Side-chain swaps in a minibinder against a site-specific DNA-methyltransferase

The target is a site-specific DNA-methyltransferase.

Target sequence: MSGGFAAFNTITDIILKYDPGQKKPAAKSKAKKASADASTYEPISSVWEGQDGELLEVMLKFYATIPPEPILDSTYNGGRFWKGSTRDVVSMDIDPQYKPMIVGDNRKMKGVQSARFGVVVYDPPHVGPQGRDKSRKRFDVDFGATMECGGNQDWNLSYLYPPFLKQAKRVLKPNGLLLAKITDMVNNHKSKWPHCDFMRMAEEAGFTVCDLIVKVRKGPMVSTKWKKAHHARKRHCFWIVCRNGDACEG

Starting binder sequence: MTAMEKLYRQKTVEELAKNIVERAEYLRSYVRKLRAGRKRVTEEHIEEIIDVIQQKAKTLKEKLESGED

The two are predicted to dock like this:
């Protein structure tokens, strides 16, 4: 279907027709794939020791199968992930003090168009129960963790993750990425597994959960011989990689 | 001014120039993927990369003309 002036009807036609000798691969071969990608392929480790911003860049390069920009940082918090980055990041935060491009609730994403972003980044607060630590009271109020919701894992499961996941799926392009920083926690001397719940909920929302990357902190484990914790000291957090689509492969 | 135009204007002249180079590298990479028949890469993705390069170049030119960094 080529008109007289334009021999091509699409960019695909232009690219294929002006590179004579390039044929549609008859079948994807292991040798051809390795050769075509050899100079740009870098394997990713499931364990990362370093800064979140560096890890984000590594994940973007490895997992993106479509152009990743624009990126939505749905929990901007001042943009610490993006220091020194030239990525095109649209920032969202509910707290106007961080001066995001969008002051808004990522559970609603008012005014944000569907299928707009190649990547959504999510680093929600790790809200614990309101206890004797008064420094936590502001987070409970700011994110709707009230006496009614218990102020713990039930709040995340009921009020935080599900509405966010609905909006993230809506605003992501097909085959886009959701990159979520979630970790396990101890609440009232019981271990909690919000990363497992998030992964399950992401699948229920229609994402494919592709990987969990463990980010570790450097430093010695600090202990006193006079007091024994009943749980491992947490030196990690998780980055969960989700695809807005049926498969993880690119 | 659109949200994307605001985002580009927040970048300095040097950051825009660097970003244009990076987007040209993206364009080459995604053209190769399209030629290789990668099913997830479409002509729309290529057009979007081109549009971003054009918008950044326009913003860069405007900054140079006005003296804004």
């Amino acid at each position: 279907m080529s008109g007289g002036f334009a021999a091509f009807n699409t960019i695909t036609d232009i690219i294929l027709k002006y590179d004579p000798g390039q044929k549609k691969p008859a079948a994807k071969s292991k040798a051809k794939k390795a050769s075509a990608d050899a100079s740009t392929y870098e394997p990713i480790s499931s364990v990362w020791e370093g800064q979140d911003g560096e890890l984000l860049e590594v994940m973007l390069k490895f997992y993106a199968t479509i152009p990743p920009e624009p990126i939505l940082d749905s929990t901007y918090n001042g943009g610490r992930f993006w220091k020194g980055s030239t990525r095109d990041v649209v920032s969202m935060d509910i707290d106007p003090q961080y001066k995001p491009m969008i002051v808004g609730d990522n559970r609603k994403m008012k005014g944000v168009q569907s299928a707009r972003f190649g990547v959504v980044v999510y680093d929600p607060p790790h809200v614990g129960p309101q206890g004797r630590d008064k420094s936590r009271k502001r987070f409970d109020v700011d994110f709707g963790a009230t006496m009614e919701c218990g102020g713990n894992q039930d709040w995340n499961l009921s009020y935080l993750y599900p509405p966010f996941l609905k909006q993230a799926k809506r605003v992501l392009k097909p085959n886009g990425l959701l990159l979520a920083k979630i970790t396990d926690m101890v609440n009232n001397h019981k271990s909690k597994w919000p990363h497992c719940d998030f992964m399950r909920m992401a699948e229920e929302a229609g994402f494919t959960v592709c990987d969990l990357i463990v980010k570790v902190r450097k430093g010695p484990m600090v202990s006193t011989k006079w007091k024994k914790a009943h749980h491992a000291r947490k030196r990690h957090c998780f980055w969960i990689v989700c695809r807005n689509g049926d498969a993880c492969e690119g | 001014m659109t949200a994307m135009e605001k985002l580009y204007r927040q970048k300095t002249v040097e950051e825009l120039a660097k970003n244009i180079v990076e987007r040209a590298e993206y364009l080459r990479s995604y053209v190769r993927k399209l030629r290789a028949g990668r099913k997830r890469v479409t002509e729309e993705h290529i057009e979007e990369i081109i549009d971003v390069i054009q918008q950044k170049a326009k913003t860069l030119k405007e900054k140079l003309e006005s003296g804004e960094d």

All structures and outcomes described here are computed predictions, and none comes from an experiment.

Round 1 makes the swap p.Arg23Asp, and the predicted call is far worse. Arg23, in the binder's second helix, forms a salt bridge with target Glu69. With aspartate there, the binder cannot be placed reliably on the target. A likely reason is that a short, negative side chain turns attraction to Glu69 into repulsion. The starting design remains the parent sequence, the one on which the next swap is made.

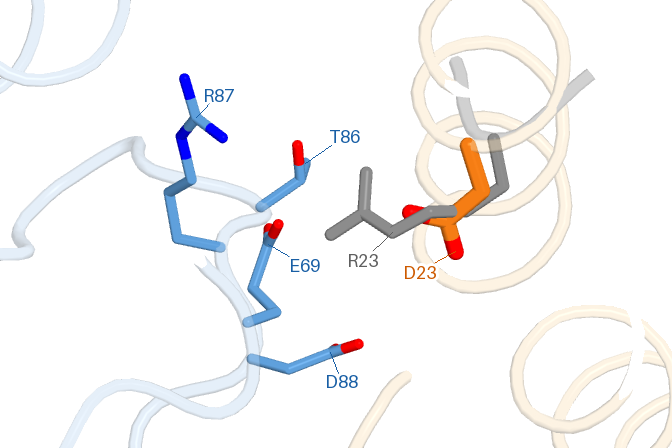
The swap p.Arg23Asp near target Glu69, Thr86, Arg87 and Asp88, with the old side chain gray, the new one orange and target residues blue. In every panel, a dashed line is a polar contact in that particular model; the description keeps to bonds found in a majority of the models.

In round 2, introducing p.Arg40Tyr is predicted to raise binding. Arg40, in a binder loop, lies against target Asn175 and Gly250 and hydrogen-bonds to Asn175 and the Glu249 backbone. Tyrosine keeps the packing without those bonds, while binder Tyr26 gains a hydrogen bond to target Glu69. A rigid ring may cover this patch at less cost in flexibility than arginine does. Tyr40 joins the parent sequence.

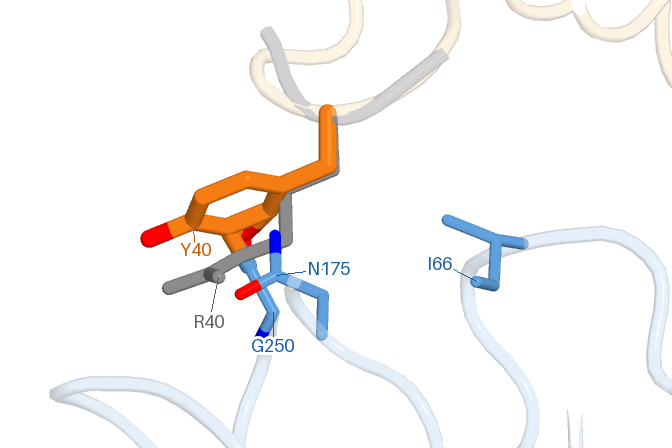
The swap p.Arg40Tyr with target Ile66, Asn175 and Gly250.

Round 3 modifies the binder through p.Ile20Val, p.Leu27His and p.Glu47Asp, and its computed affinity falls steeply. Binder Ile20 in the second helix and Glu47 in the third have no lasting target contact, whereas Leu27 rests against target Phe8. The variant finds no dependable binding position. Polar histidine may spoil that hydrophobic contact, and valine and aspartate may destabilize their helices, but the effects cannot be separated. None is kept.

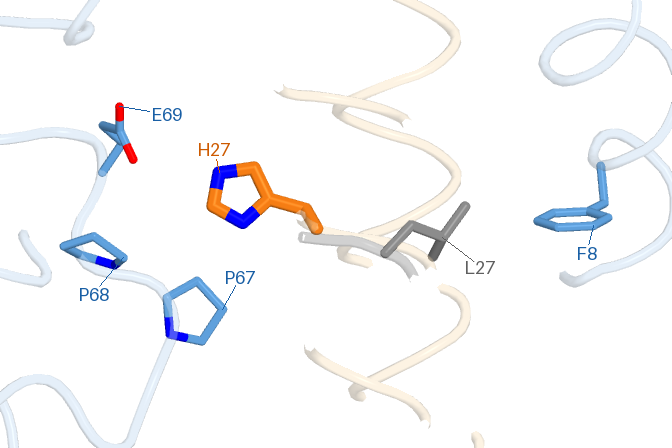
The swap p.Leu27His with target Phe8, Pro67, Pro68 and Glu69.

Once p.Tyr30Phe, p.Lys33Tyr and p.Lys39His are introduced in round 4, the modelled interaction weakens. In the binder's second helix, Phe30 still sits against target Ile66 and Pro67 but lacks the hydroxyl that bonded to the Ile66 backbone. Binder position 33 trades a glancing contact with target Asp37 for one with Thr40, and loop position 39 stops brushing target Gly250. The binder moves, losing the links from its Arg23 to target Asp88 and from its Tyr26 to target Glu69. The missing hydroxyl is a plausible but unproven cause, and the parent sequence stands.

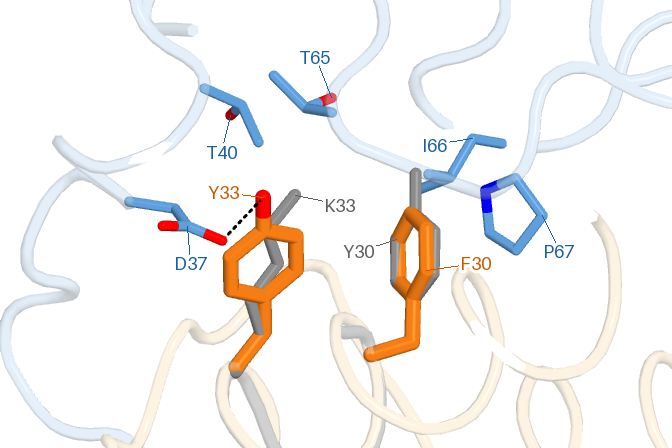
The swaps p.Tyr30Phe and p.Lys33Tyr with target Asp37, Thr40, Ile66 and Pro67.

In round 5, p.Lys33Trp is expected to leave the binder holding the target less tightly. Binder Lys33 only grazes target Asp37, and tryptophan finds no stable partner as the binder shifts. A weak charge attraction may be lost, but so faint a contact does not explain the result well. Lysine stays.

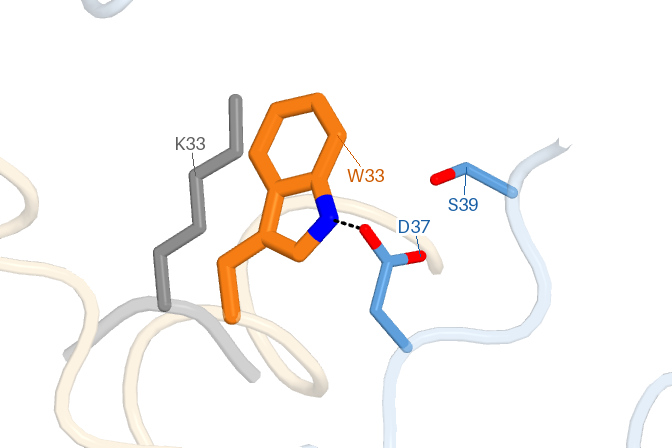
The swap p.Lys33Trp with target Asp37 and Ser39.

Round 6 combines p.Arg28Met, p.Val41Ile and p.Ala57Asp, and the computed verdict is worse. Binder positions 28 and 57, in the second and third helices, have no consistent target contact before or after. In the loop, Val41 skims target Thr65, and isoleucine skims Ile66 as well. The binder settles differently, but these contacts offer no clear cause. All three swaps are dropped.

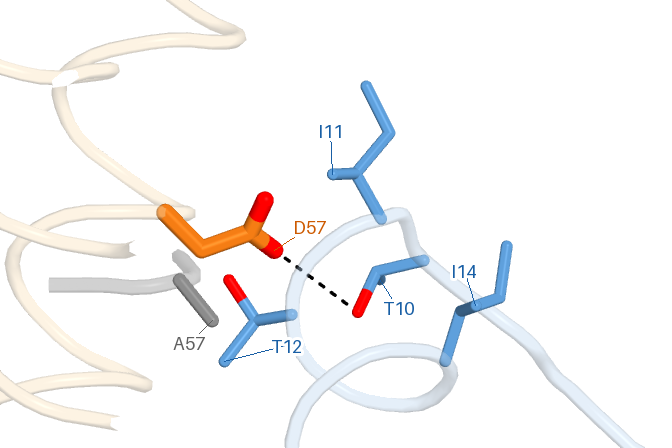
The swap p.Ala57Asp with target Thr10, Ile11, Thr12 and Ile14.

Introducing p.Glu15Gln, p.Tyr30Phe and p.Tyr40Arg in round 7 lowers predicted binding. Neither side chain at binder position 15, in the second helix, engages the target steadily. Phe30 lies against target Thr65, Ile66 and Pro67 but again forfeits the backbone hydrogen bond, while Arg40 recovers its bond to target Asn175. Undoing round 2 and removing the Tyr30 hydroxyl may both contribute. The parent sequence is unchanged.

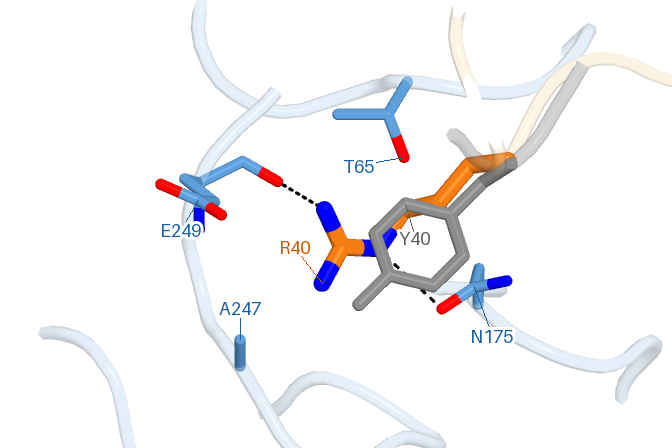
The swap p.Tyr40Arg with target Thr65, Asn175, Ala247 and Glu249.

Round 8 alters the binder through p.Arg23Asp, p.Tyr40Asn and p.His45Phe, and its modelled affinity drops sharply. In the parent sequence, Arg23 pairs with target Glu69 and Asp88 and bonds to the Thr86 backbone. Tyr40 covers target Asn175 and Gly250, and His45, in the third helix, meets target Ile66 and Pro67. No trustworthy complex emerges for the variant, which is discarded. Round 1 suggests that Asp23 is enough to cause this, so little can be learned about its companions.

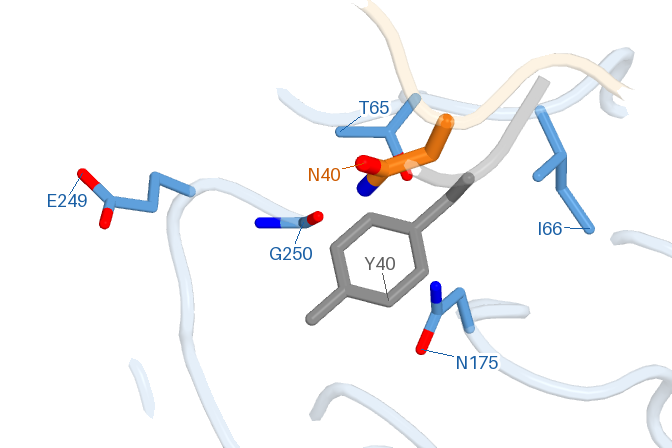
The swap p.Tyr40Asn with target Thr65, Asn175, Glu249 and Gly250.

Once p.Ala3Ile is made in round 9, the predicted interaction strengthens. Ala3, in the binder's first helix, scarcely reaches target Met101. Isoleucine nestles against both Val90 and Met101 as the binder adjusts its position. The larger side chain probably buries hydrophobic surface that a methyl group leaves exposed. Ile3 is carried forward alongside Tyr40.

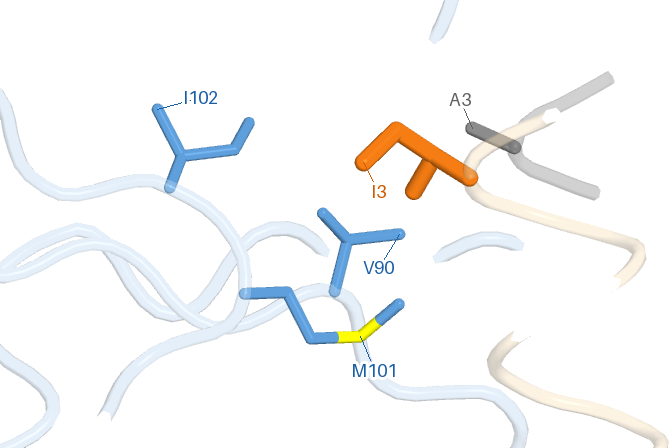
The swap p.Ala3Ile with target Val90, Met101 and Ile102.

In round 10, p.Leu7Tyr is expected to leave the binder attached far less tightly. Leu7, one helical turn from Ile3, fits against target Asp88, Val89 and Met101. Tyrosine adds a hydrogen bond to the target's Arg87 backbone but gives up Val89. The binder is displaced: its Ile3 leaves target Val90, its Lys11 loses a salt bridge to target Asp88, and its Asn19 loses a bond to the target's Thr86 backbone. The ring seems too bulky here, and its new bond apparently cannot repay the disruption nearby. Leucine is retained.

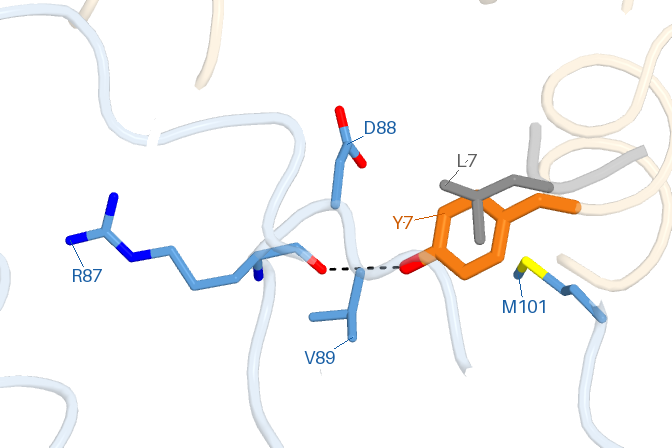
The swap p.Leu7Tyr with target Arg87, Asp88, Val89 and Met101.

Round 11 makes p.Lys61Glu, and the predicted call is no real difference. Lys61, in the binder's third helix, leans on target Phe5. Glutamate loses that contact and the binder shifts, which suggests that the contact contributes little. The parent sequence keeps lysine.

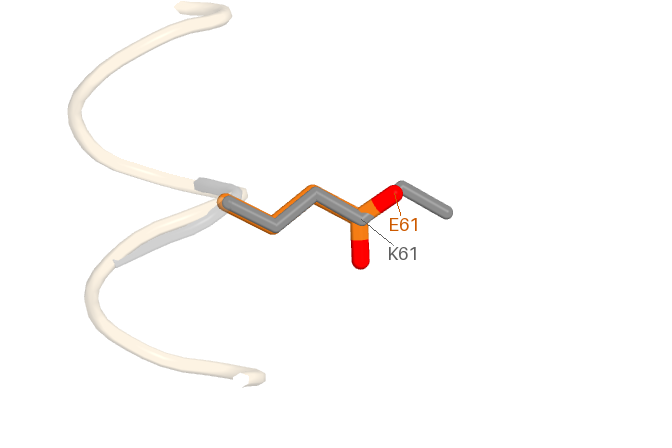
The swap p.Lys61Glu, with no target residue near enough to draw.

Introducing p.Arg28Tyr in round 12 leaves computed binding essentially intact. Binder Arg28 only brushes target Pro20, and in the shifted complex tyrosine has no regular partner. This position appears peripheral, and the swap is not adopted.

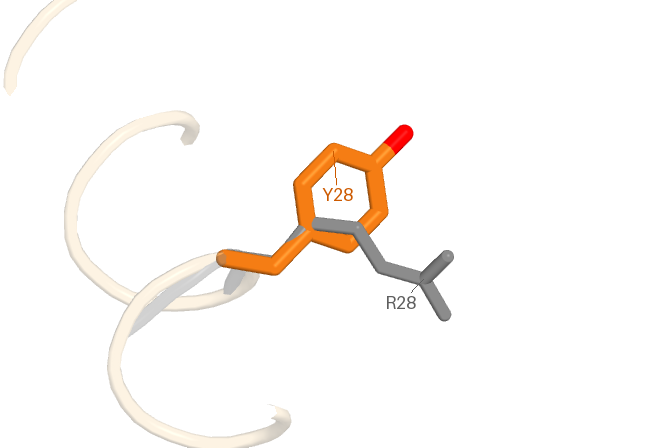
The swap p.Arg28Tyr, with no target residue within drawing range.

Round 13 changes the binder through p.Ile3Val, and its predicted affinity holds about steady. Although the binder moves, valine contacts target Val90 and Met101 as isoleucine does. Either branched hydrophobic side chain seems large enough for the patch that alanine hardly reached. Ile3 stays.

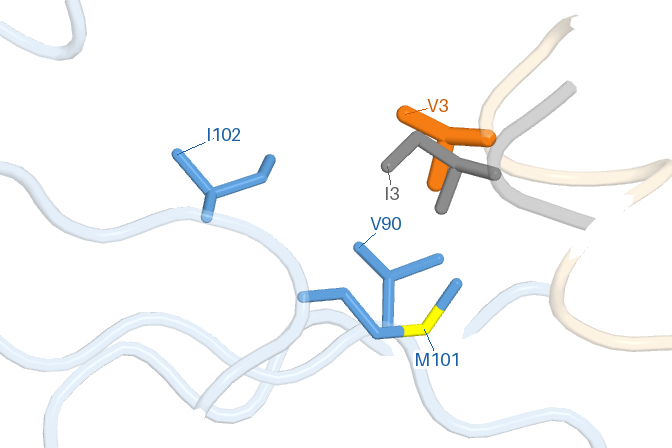
The swap p.Ile3Val with target Val90, Met101 and Ile102.

Once p.Tyr30Arg, p.Glu48Tyr and p.Ala57Tyr are introduced in round 14, the modelled interaction weakens greatly. In the parent sequence, Tyr30 grips target Ile66 and Pro67, Glu48 in the third helix forms a salt bridge with target Lys173, and Ala57 just reaches target Phe8. The variant has no well-defined place on the target. Losing the ring at 30, losing the charge at 48 or adding bulk at 57 could each be responsible. None is carried forward.

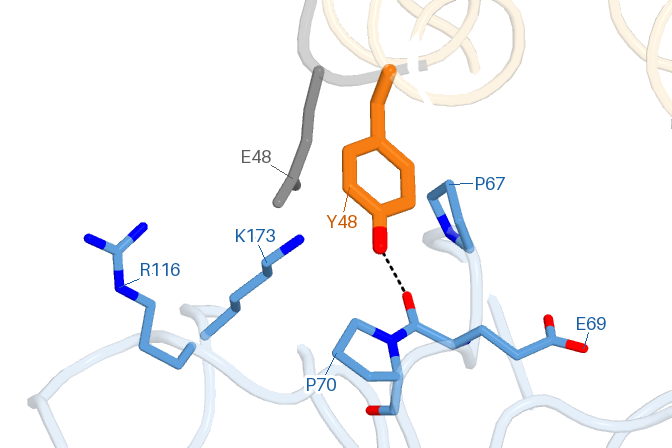
The swap p.Glu48Tyr with target Pro67, Glu69, Pro70, Arg116 and Lys173.

In round 15, p.Lys11Phe, p.Asn19Ser and p.Tyr26Asp together are expected to leave the binder holding the target more tightly. Lys11, in a binder loop, bonds to the backbone of target Thr86 and Arg87 and pairs with Asp88, whereas phenylalanine simply lies against Thr86. In the binder's second helix, Ser19 keeps asparagine's bond to the Thr86 backbone but not the bond to its side chain. Asp26 gives up tyrosine's hydrogen bonds to target Glu69 and Arg87 and places a negative charge near Glu69. As the binder shifts, its Arg23 loses target Asp88 and approaches the like-charged Arg87.

Most of these changes look unfavorable, so the contacts do not readily explain the gain. Packing by Phe11 may help, but no variant tests it alone. All three swaps enter the parent sequence.

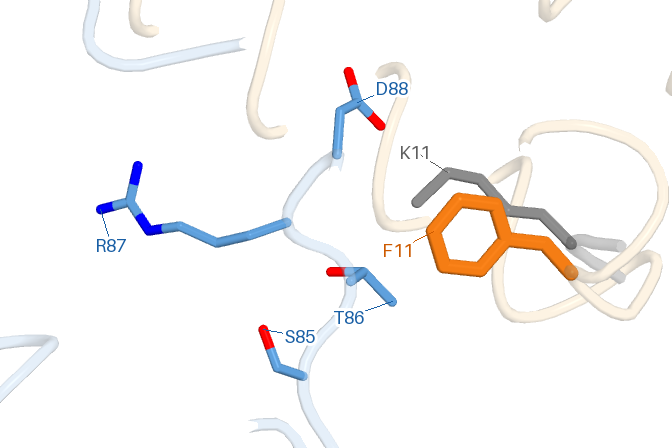
The swap p.Lys11Phe with target Ser85, Thr86, Arg87 and Asp88.

The best design overall carries p.Ala3Ile, p.Lys11Phe, p.Asn19Ser, p.Tyr26Asp and p.Arg40Tyr. It is predicted to bind far better than the starting design, and its interface is modelled with confidence.

Final binder sequence: MTIMEKLYRQFTVEELAKSIVERAEDLRSYVRKLRAGRKYVTEEHIEEIIDVIQQKAKTLKEKLESGED

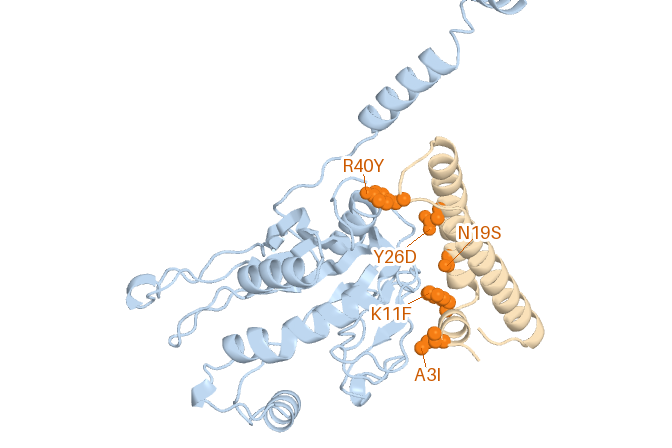
The whole final complex, with the target pale blue, the binder pale orange and side chains that differ from the start as orange spheres.

Against this target, the predictions favor a binder whose first helix offers moderately sized hydrophobic side chains: isoleucine or valine at 3 for target Val90 and Met101, and leucine at 7 for target Asp88, Val89 and Met101. They favor arginine at 23 facing target Glu69, and tyrosine at 40 against target Asn175. Combined swaps give less direct support to tyrosine at 30, with its ring on target Ile66 and Pro67 and its hydroxyl bonded to the backbone, and to glutamate at 48 opposite target Lys173. Binder Phe11, Ser19 and Asp26 are favored as a set. In the third helix, His45 and Ile49 meet target Pro67 and Lys56 pairs with target Asp88, though none is tested singly.

The predictions argue against aspartate at binder position 23, a bulky tyrosine at 7 and tryptophan at 33, and more tentatively against removing the hydroxyl at 30 or putting histidine at 27. They also caution against choosing a side chain for its hydrogen bonds alone, since at positions 7 and 40 the favored residue is the one that simply packs.